# Nanobody substitutions against phage T3 gene 1.2 protein

A tryptophan near the C terminus is the landmark of this site on the gene 1.2 protein of Enterobacteria phage T3. It sits at the end of a helix, and a nearby loop and strand extend the surface. All structures and binding effects described here come from computation rather than experiment.

Target sequence: MMMGRIYSGNLNDYKDAVARLQEDHDVTVKMESFSYENPAKMCRSCGEVLSVFTRSGHLVASRTFEHSDSDVQINAQTAWLRKVHSELKHWK

Starting nanobody: QLQLVESGGGLVQAGGSMRLSCAASGTSFLVAMGWHRQAPGKQRELVAKIVLDKPYYDDSVKGRFTISRDNTKNTVYLQMNSLKVEDTAVYYCAARRLFESGKIYWGQGTQVTVSS

Computed backbone of the complex, before any changes:
């Protein structure tokens, strides 16, 4: 999954964003990788689906990040996770 | 397009119980759902809300009212016990989505009348 790819960006910031979101709002973050051949571009496309769930399993938010196979950018995911964290903090 | 459909209101004697329901339509992710009420001549006030899975109650209803949600049906419930005449009001369902700058979606309201 995520471990089978080379990521650009700051992995520690990503891990911190996940941990803070899960701890502060009692949610679970899941990431699922995907890839497919894109005939229109004559190349592979890949991406990640990040999903945030409540403790009871209710989907809070989800976003797809699509990249070329050779350019998986973790910083966009980190920014999105921090936005979700901020949005949920605003409600408390 | 989020639509909220309320049900369950009506007339009940003081000391009685009533359950309100509100179903959200569409493909909505809802951060919060809840209930407000408005008595004649008064401002609309929060009764209870559930944010993610955590309930919050106005002090006037704590111990008497219970809010819950069914995430599989995208529905919120308000169980009202030990009803008092002062609980008489129009009850409005409310819901919010993430990333909409605090926009609140409202139902049409349902009348709850508590007689002595």
């Amino acid at each position: 999954m995520m471990m089978g790819r080379i990521y650009s960006g700051n992995l520690n910031d990503y891990k911190d964003a996940v941990a803070r979101l899960q701890e502060d709002h009692d949610v679970t973050v899941k990431m699922e990788s995907f890839s497919y051949e894109n005939p229109a571009k004559m190349c592979r496309s890949c991406g990640e689906v990040l999903s945030v769930f409540t403790r009871s399993g209710h989907l809070v938010a989800s976003r797809t990040f699509e990249h070329s196979d050779s350019d998986v950018q973790i910083n966009a995911q980190t920014a999105w996770l921090r936005k979700v964290h901020s949005e949920l903090k605003h409600w408390k | 397009q989020l639509q909220l459909v309320e049900s369950g209101g009506g007339l009940v004697q003081a000391g009685g119980s009533m359950r309100l329901s509100c179903a959200a339509s569409g493909t909505s992710f809802l951060v919060a759902m809840g209930w407000h009420r408005q008595a004649p001549g008064k401002q609309r006030e929060l009764v209870a809300k559930i944010v993610l899975d955590k309930p919050y109650y106005d002090d006037s209803v704590k111990g008497r009212f219970t809010i819950s949600r069914d995430n599989t049906k995208n529905t919120v419930y308000l169980q009202m016990n030990s009803l008092k005449v002062e609980d008489t009001a129009v009850y409005y369902c409310a819901a919010r989505r993430l990333f909409e700058s605090g926009k609140i979606y409202w139902g049409q309201g349902t009348q709850v009348t508590v007689s002595s």

Numbering runs sequentially along each chain and follows no antibody scheme. At the start, the binder's Val31, Ala32, Val51 and Arg96 surround that tryptophan, Trp91. Binder Leu98 and Phe99 lie along the helix, while Phe29, Leu52, Asp53 and Asn71 meet the loop and strand. Each variant is built on and compared with the template, the best design so far.

## L52T and L98R

With L52T and L98R, predicted affinity falls. In the template, CDR2 Leu52 touches target Thr54 and Val60, and CDR3 Leu98 rests against target Glu87 and Leu88. The variant has no reliable pose. Losing hydrophobic contact may be the cost, but neither substitution can be singled out.

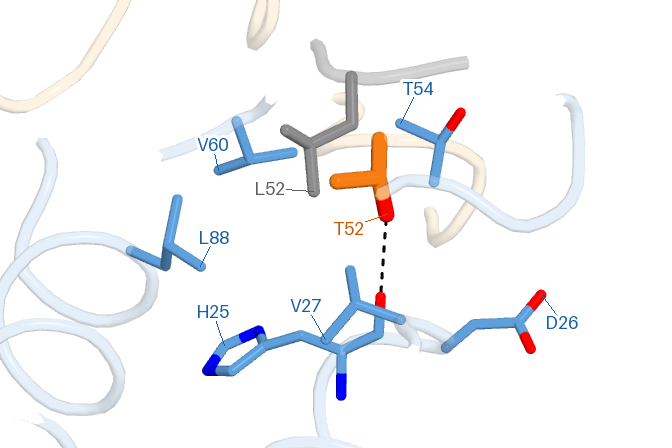
L52T near target Thr54, Val60 and Leu88, with the old side chain gray, the new one orange and the target's residues blue. These views use one predicted model apiece and draw its polar contacts as dashes; the description keeps to bonds found in a majority of the models.

## L30P

L30P leaves predicted affinity about the same. Leu30 in CDR1 only grazes target His58, whereas Pro30 hydrogen-bonds to it through the backbone. Framework Asn71 loses its own bond to that histidine, so gains and losses may cancel. The template keeps leucine.

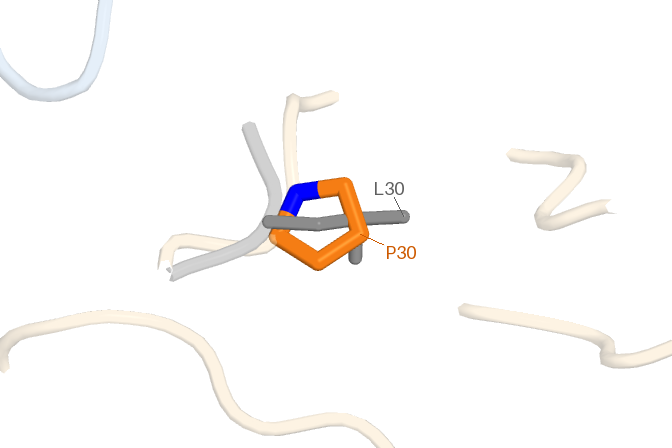
L30P, with no target residue near enough to be drawn.

## L52V, R96E and F99M

The variant with L52V, R96E and F99M scores below the template. It shortens the side chain at target Thr54 and Val60, reverses a charge beside target Trp91, and removes a ring from target Lys83, Val84 and Glu87. Its placement is too uncertain to show which change matters.

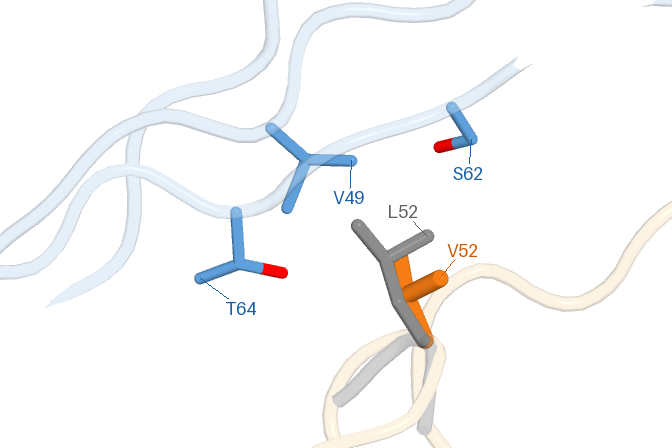
L52V with target Val49, Ser62 and Thr64, the old binder overlaid on the new pose.

## F29L, L30S and L52H

Combining F29L, L30S and L52H makes the nanobody less likely to bind, by the model. CDR1 gives up the ring that lies on target Leu59 and Val60, and the binder's Leu30 and Leu52 both become more polar. Poorer hydrophobic packing is plausible, though no dependable pose supports it.

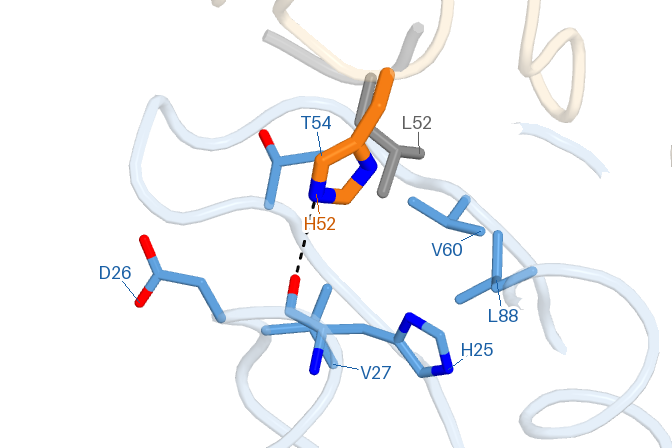
L52H near target Thr54, Val60 and Leu88.

## D53H and F99M

Predicted affinity is slightly lower with D53H and F99M. The template's Asp53 hydrogen-bonds to target Thr54 and Ser56, and its Phe99 leans on the helix. The variant lacks both the carboxylate and the phenyl ring, and the contacts of their replacements are unresolved.

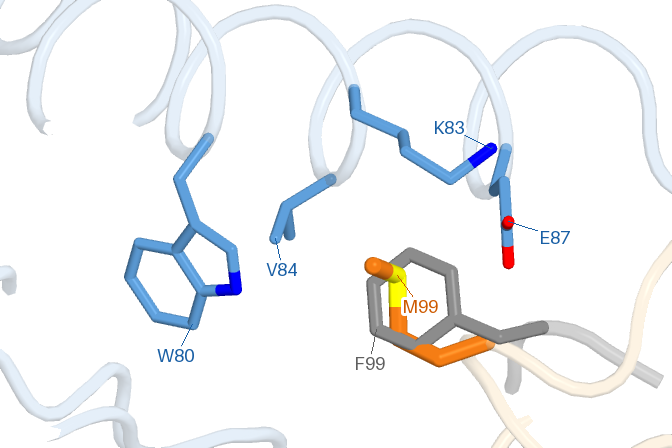
F99M beside target Trp80, Lys83, Val84 and Glu87.

## F29Y, A32V and G102Y

With F29Y, A32V and G102Y, the nanobody is predicted to bind more tightly. Tyr29 keeps the contacts with target Leu59 and Val60 and reaches on to Ala61 and Ser62. Val32 offers target Trp91 more hydrophobic surface than alanine does, while Tyr102 in CDR3 finds no lasting contact. The CDR1 changes are plausible contributors, although neither is isolated. All three substitutions enter the template.

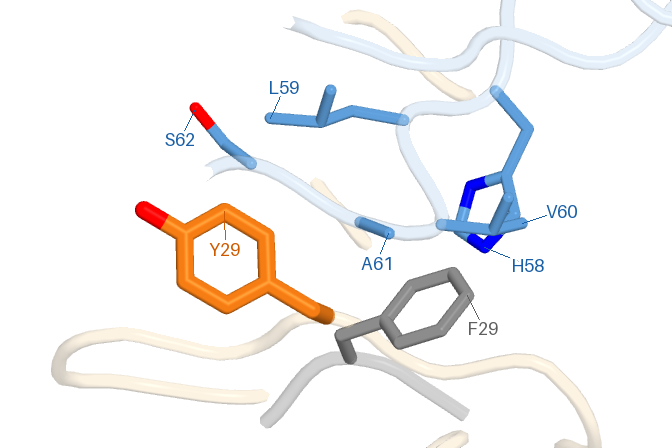
F29Y alongside target Leu59, Val60, Ala61 and Ser62.

## S28G and R96S

Predicted affinity rises sharply with S28G and R96S, and both are carried forward. Gly28 in CDR1 drops a marginal contact with target Leu59. Ser96 in CDR3 still touches target Trp91, without arginine's bulk or charge.

The pose shifts. Binder Val31 gains target Leu88, Val51 gains target Lys92, and Lys49 hydrogen-bonds to the backbone of target Trp91, while Tyr29 leaves target Ala61 and Ser62. Binder Tyr102 now lies against the helix. The smaller serine may let the helix settle closer, though glycine's flexibility could also contribute.

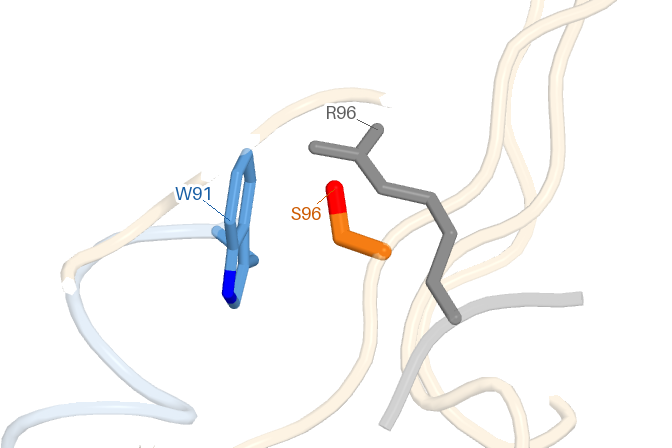
R96S next to target Trp91.

## Y56W, F99K and Y102L

Together, Y56W, F99K and Y102L score far below the template. In a shifted pose, CDR2 Trp56 loses the tyrosine's contact with target Lys92. Phe99 spans target Trp80, Lys83, Val84 and Glu87, but Lys99 holds none of them steadily. Tyr102 covers target Glu87, His90 and Trp91, whereas Leu102 reaches only Glu87. These losses suggest that broad rings suit the helix surface.

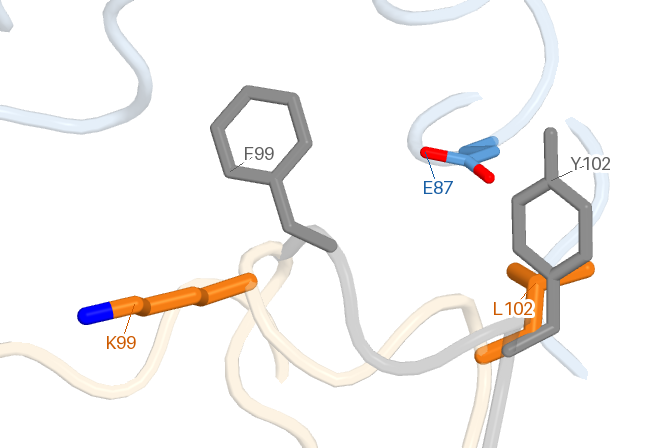
F99K and Y102L with target Glu87, the old binder overlaid on the new pose.

## V32P, S96R and Y102G

A variant carrying V32P, S96R and Y102G is predicted to bind much more weakly. Pro32 stays on target Trp91, and Arg96 bonds to the backbone of target His90, but Gly102 has no side chain to cover the helix. Binder Val31 and Leu52 also lose target Leu88. Both the missing ring and the restored arginine bulk may play a part.

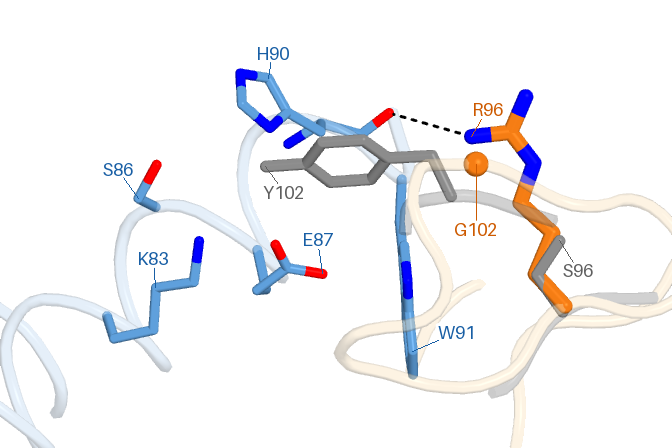
Y102G and S96R near target Glu87, His90 and Trp91.

## V32L, Y102H and I104A

Predicted affinity falls steeply with V32L, Y102H and I104A. Leu32 retains contact with target Trp91, but Ala104 in CDR3 no longer reaches it as isoleucine does. His102, although aromatic, loses the tyrosine's helix contacts. Thinner CDR3 packing around the tryptophan is a likely reason, with the shares of the substitutions unknown.

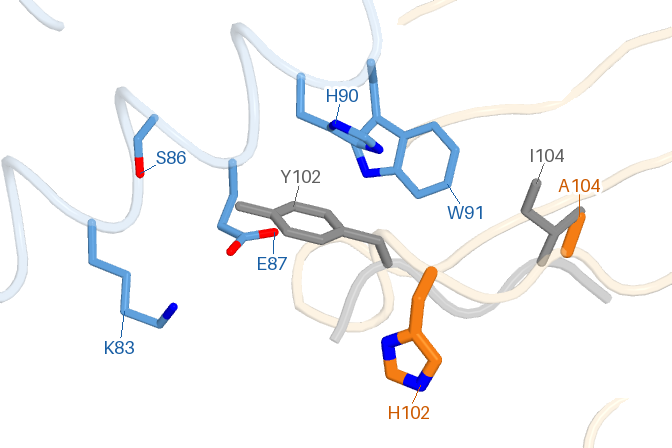
Y102H and I104A near target Glu87, His90 and Trp91.

## Y29A, D53T and F99Y

By the model, Y29A, D53T and F99Y leave the nanobody far less likely to bind. Alanine removes the ring on target Leu59 and Val60, threonine replaces the acid bonded to target Ser56, and tyrosine adds a hydroxyl to the ring near target Trp80 and Val84. Any of these could be costly, and no trustworthy pose distinguishes them.

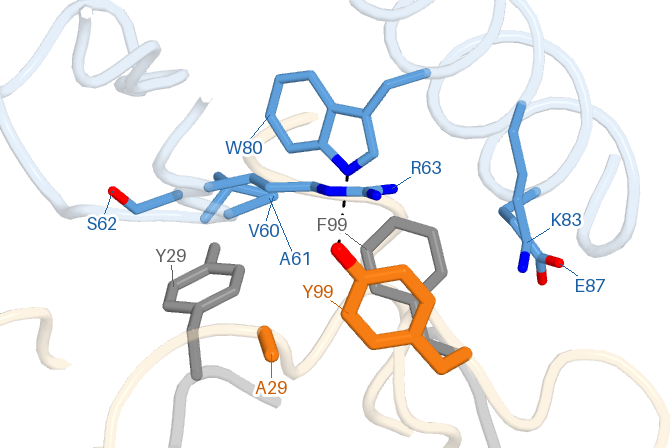
F99Y and Y29A with target Val60, Ala61, Trp80, Lys83 and Glu87.

## D53E

D53E alone raises predicted affinity and joins the template. Asp53 at this stage bonds only to target Ser56. Glu53 keeps that bond, adds bonds to the serine's backbone and to target Thr54, and nestles against the threonine. The extra methylene probably gives the same charge a better reach into the loop.

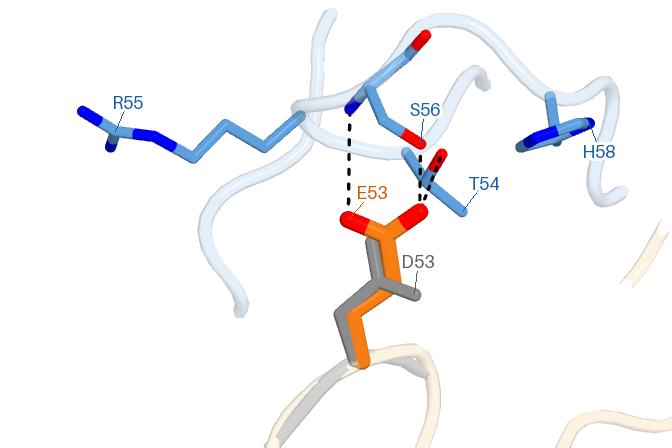
D53E beside target Thr54, Arg55, Ser56 and His58.

## V51M

The V51M variant is predicted to bind more weakly. Val51 in CDR2 touches target Trp91 and Lys92, and Met51 keeps the tryptophan but trades the lysine for target Leu88. A compact, branched side chain may fit here better than a long, flexible one.

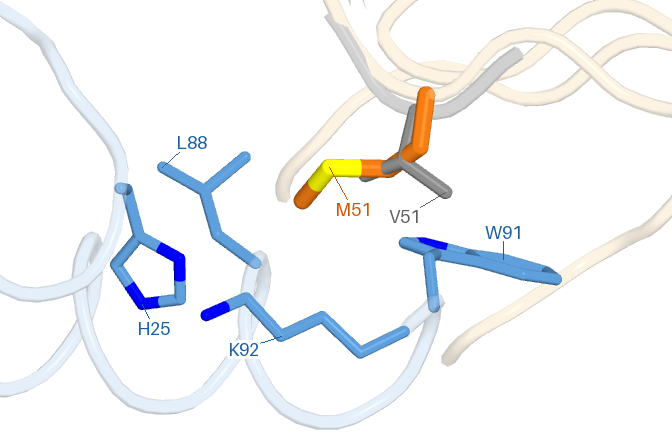
V51M among target His25, Leu88, Trp91 and Lys92.

## Y102Q

With Y102Q, predicted affinity is lower. Gln102 still touches target His90 and Trp91 and even hydrogen-bonds to the histidine, but it loses target Glu87. Binder Phe99 also loses its contact with target Trp80 and its backbone bond to Glu87. The new hydrogen bond apparently does not make up for the tyrosine's broad surface.

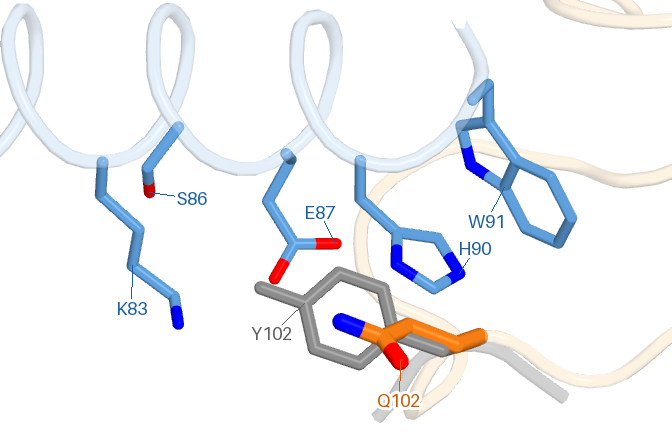
Y102Q beside target Glu87, His90 and Trp91.

## V31L, E53N and Y56Q

The combination of V31L, E53N and Y56Q scores far below the template. Leu31 keeps target Leu88 and adds Trp91. The shorter, neutral Asn53, however, bonds only to target Ser56, losing its backbone and Thr54, and Gln56 merely brushes target Lys92. The CDR2 losses may outweigh the added CDR1 contact.

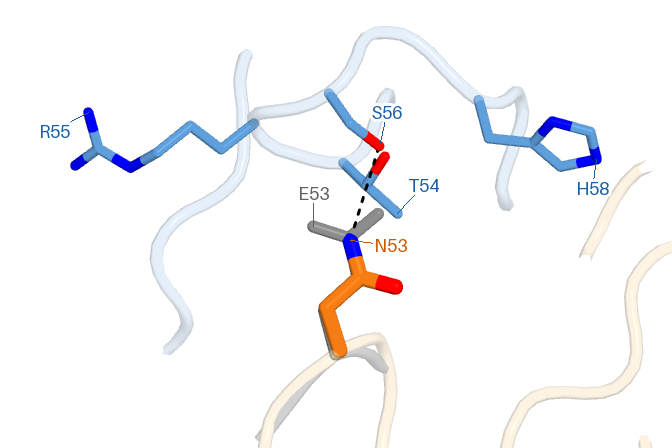
E53N beside target Thr54, Arg55, Ser56 and His58.

## E53Y and Y56E

Predicted affinity is much lower with E53Y and Y56E. A bulky ring replaces the carboxylate bonded to target Thr54 and Ser56, and an acid replaces the ring on target Lys92. Glutamate could in principle pair with that lysine, but there is no reliable pose to show it.

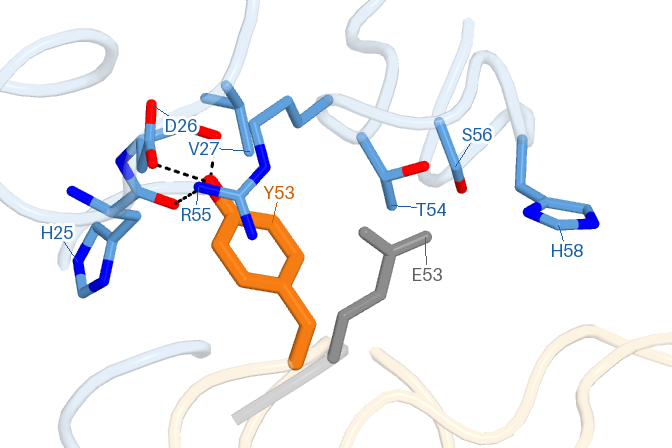
E53Y near target Thr54, Arg55, Ser56 and His58.

## S28G, F29Y, A32V, D53E, R96S and G102Y together

The best design overall carries these six substitutions. Its predicted affinity is far higher than that of the starting nanobody, and its interface is modelled with confidence.

Final sequence: QLQLVESGGGLVQAGGSMRLSCAASGTGYLVVMGWHRQAPGKQRELVAKIVLEKPYYDDSVKGRFTISRDNTKNTVYLQMNSLKVEDTAVYYCAASRLFESYKIYWGQGTQVTVSS

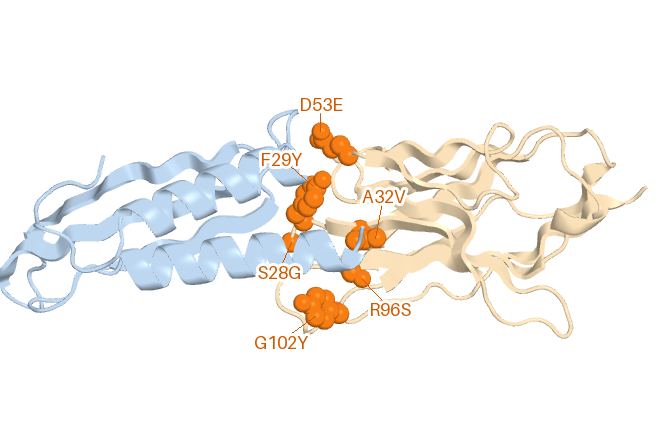
The final complex, with the target pale blue, the binder pale orange and the side chains that differ from the start as orange spheres.

## What this target wants from a binder

The predictions favor a largely hydrophobic enclosure for target Trp91, formed by binder Val32, Val51, Tyr102 and Ile104, with a small serine at 96. Along the same helix, binder Val31, Leu52 and Leu98 cover target Leu88, and Phe99 covers target Trp80, Lys83 and Val84. At the loop and strand, they favor a ring at binder position 29 and a glutamate at 53, long enough to bond with target Thr54 and Ser56. Binder Lys49 and Tyr56 hold the target's C terminus.

Single substitutions support glutamate over aspartate at 53, valine over methionine at 51, and tyrosine over glutamine at 102. The other preferences are inferred from contacts and combined changes. With that caution, the predictions argue against a bulky arginine at 96, polar replacements for Leu52 and Leu98, and removing the rings at 29, 56, 99 or 102.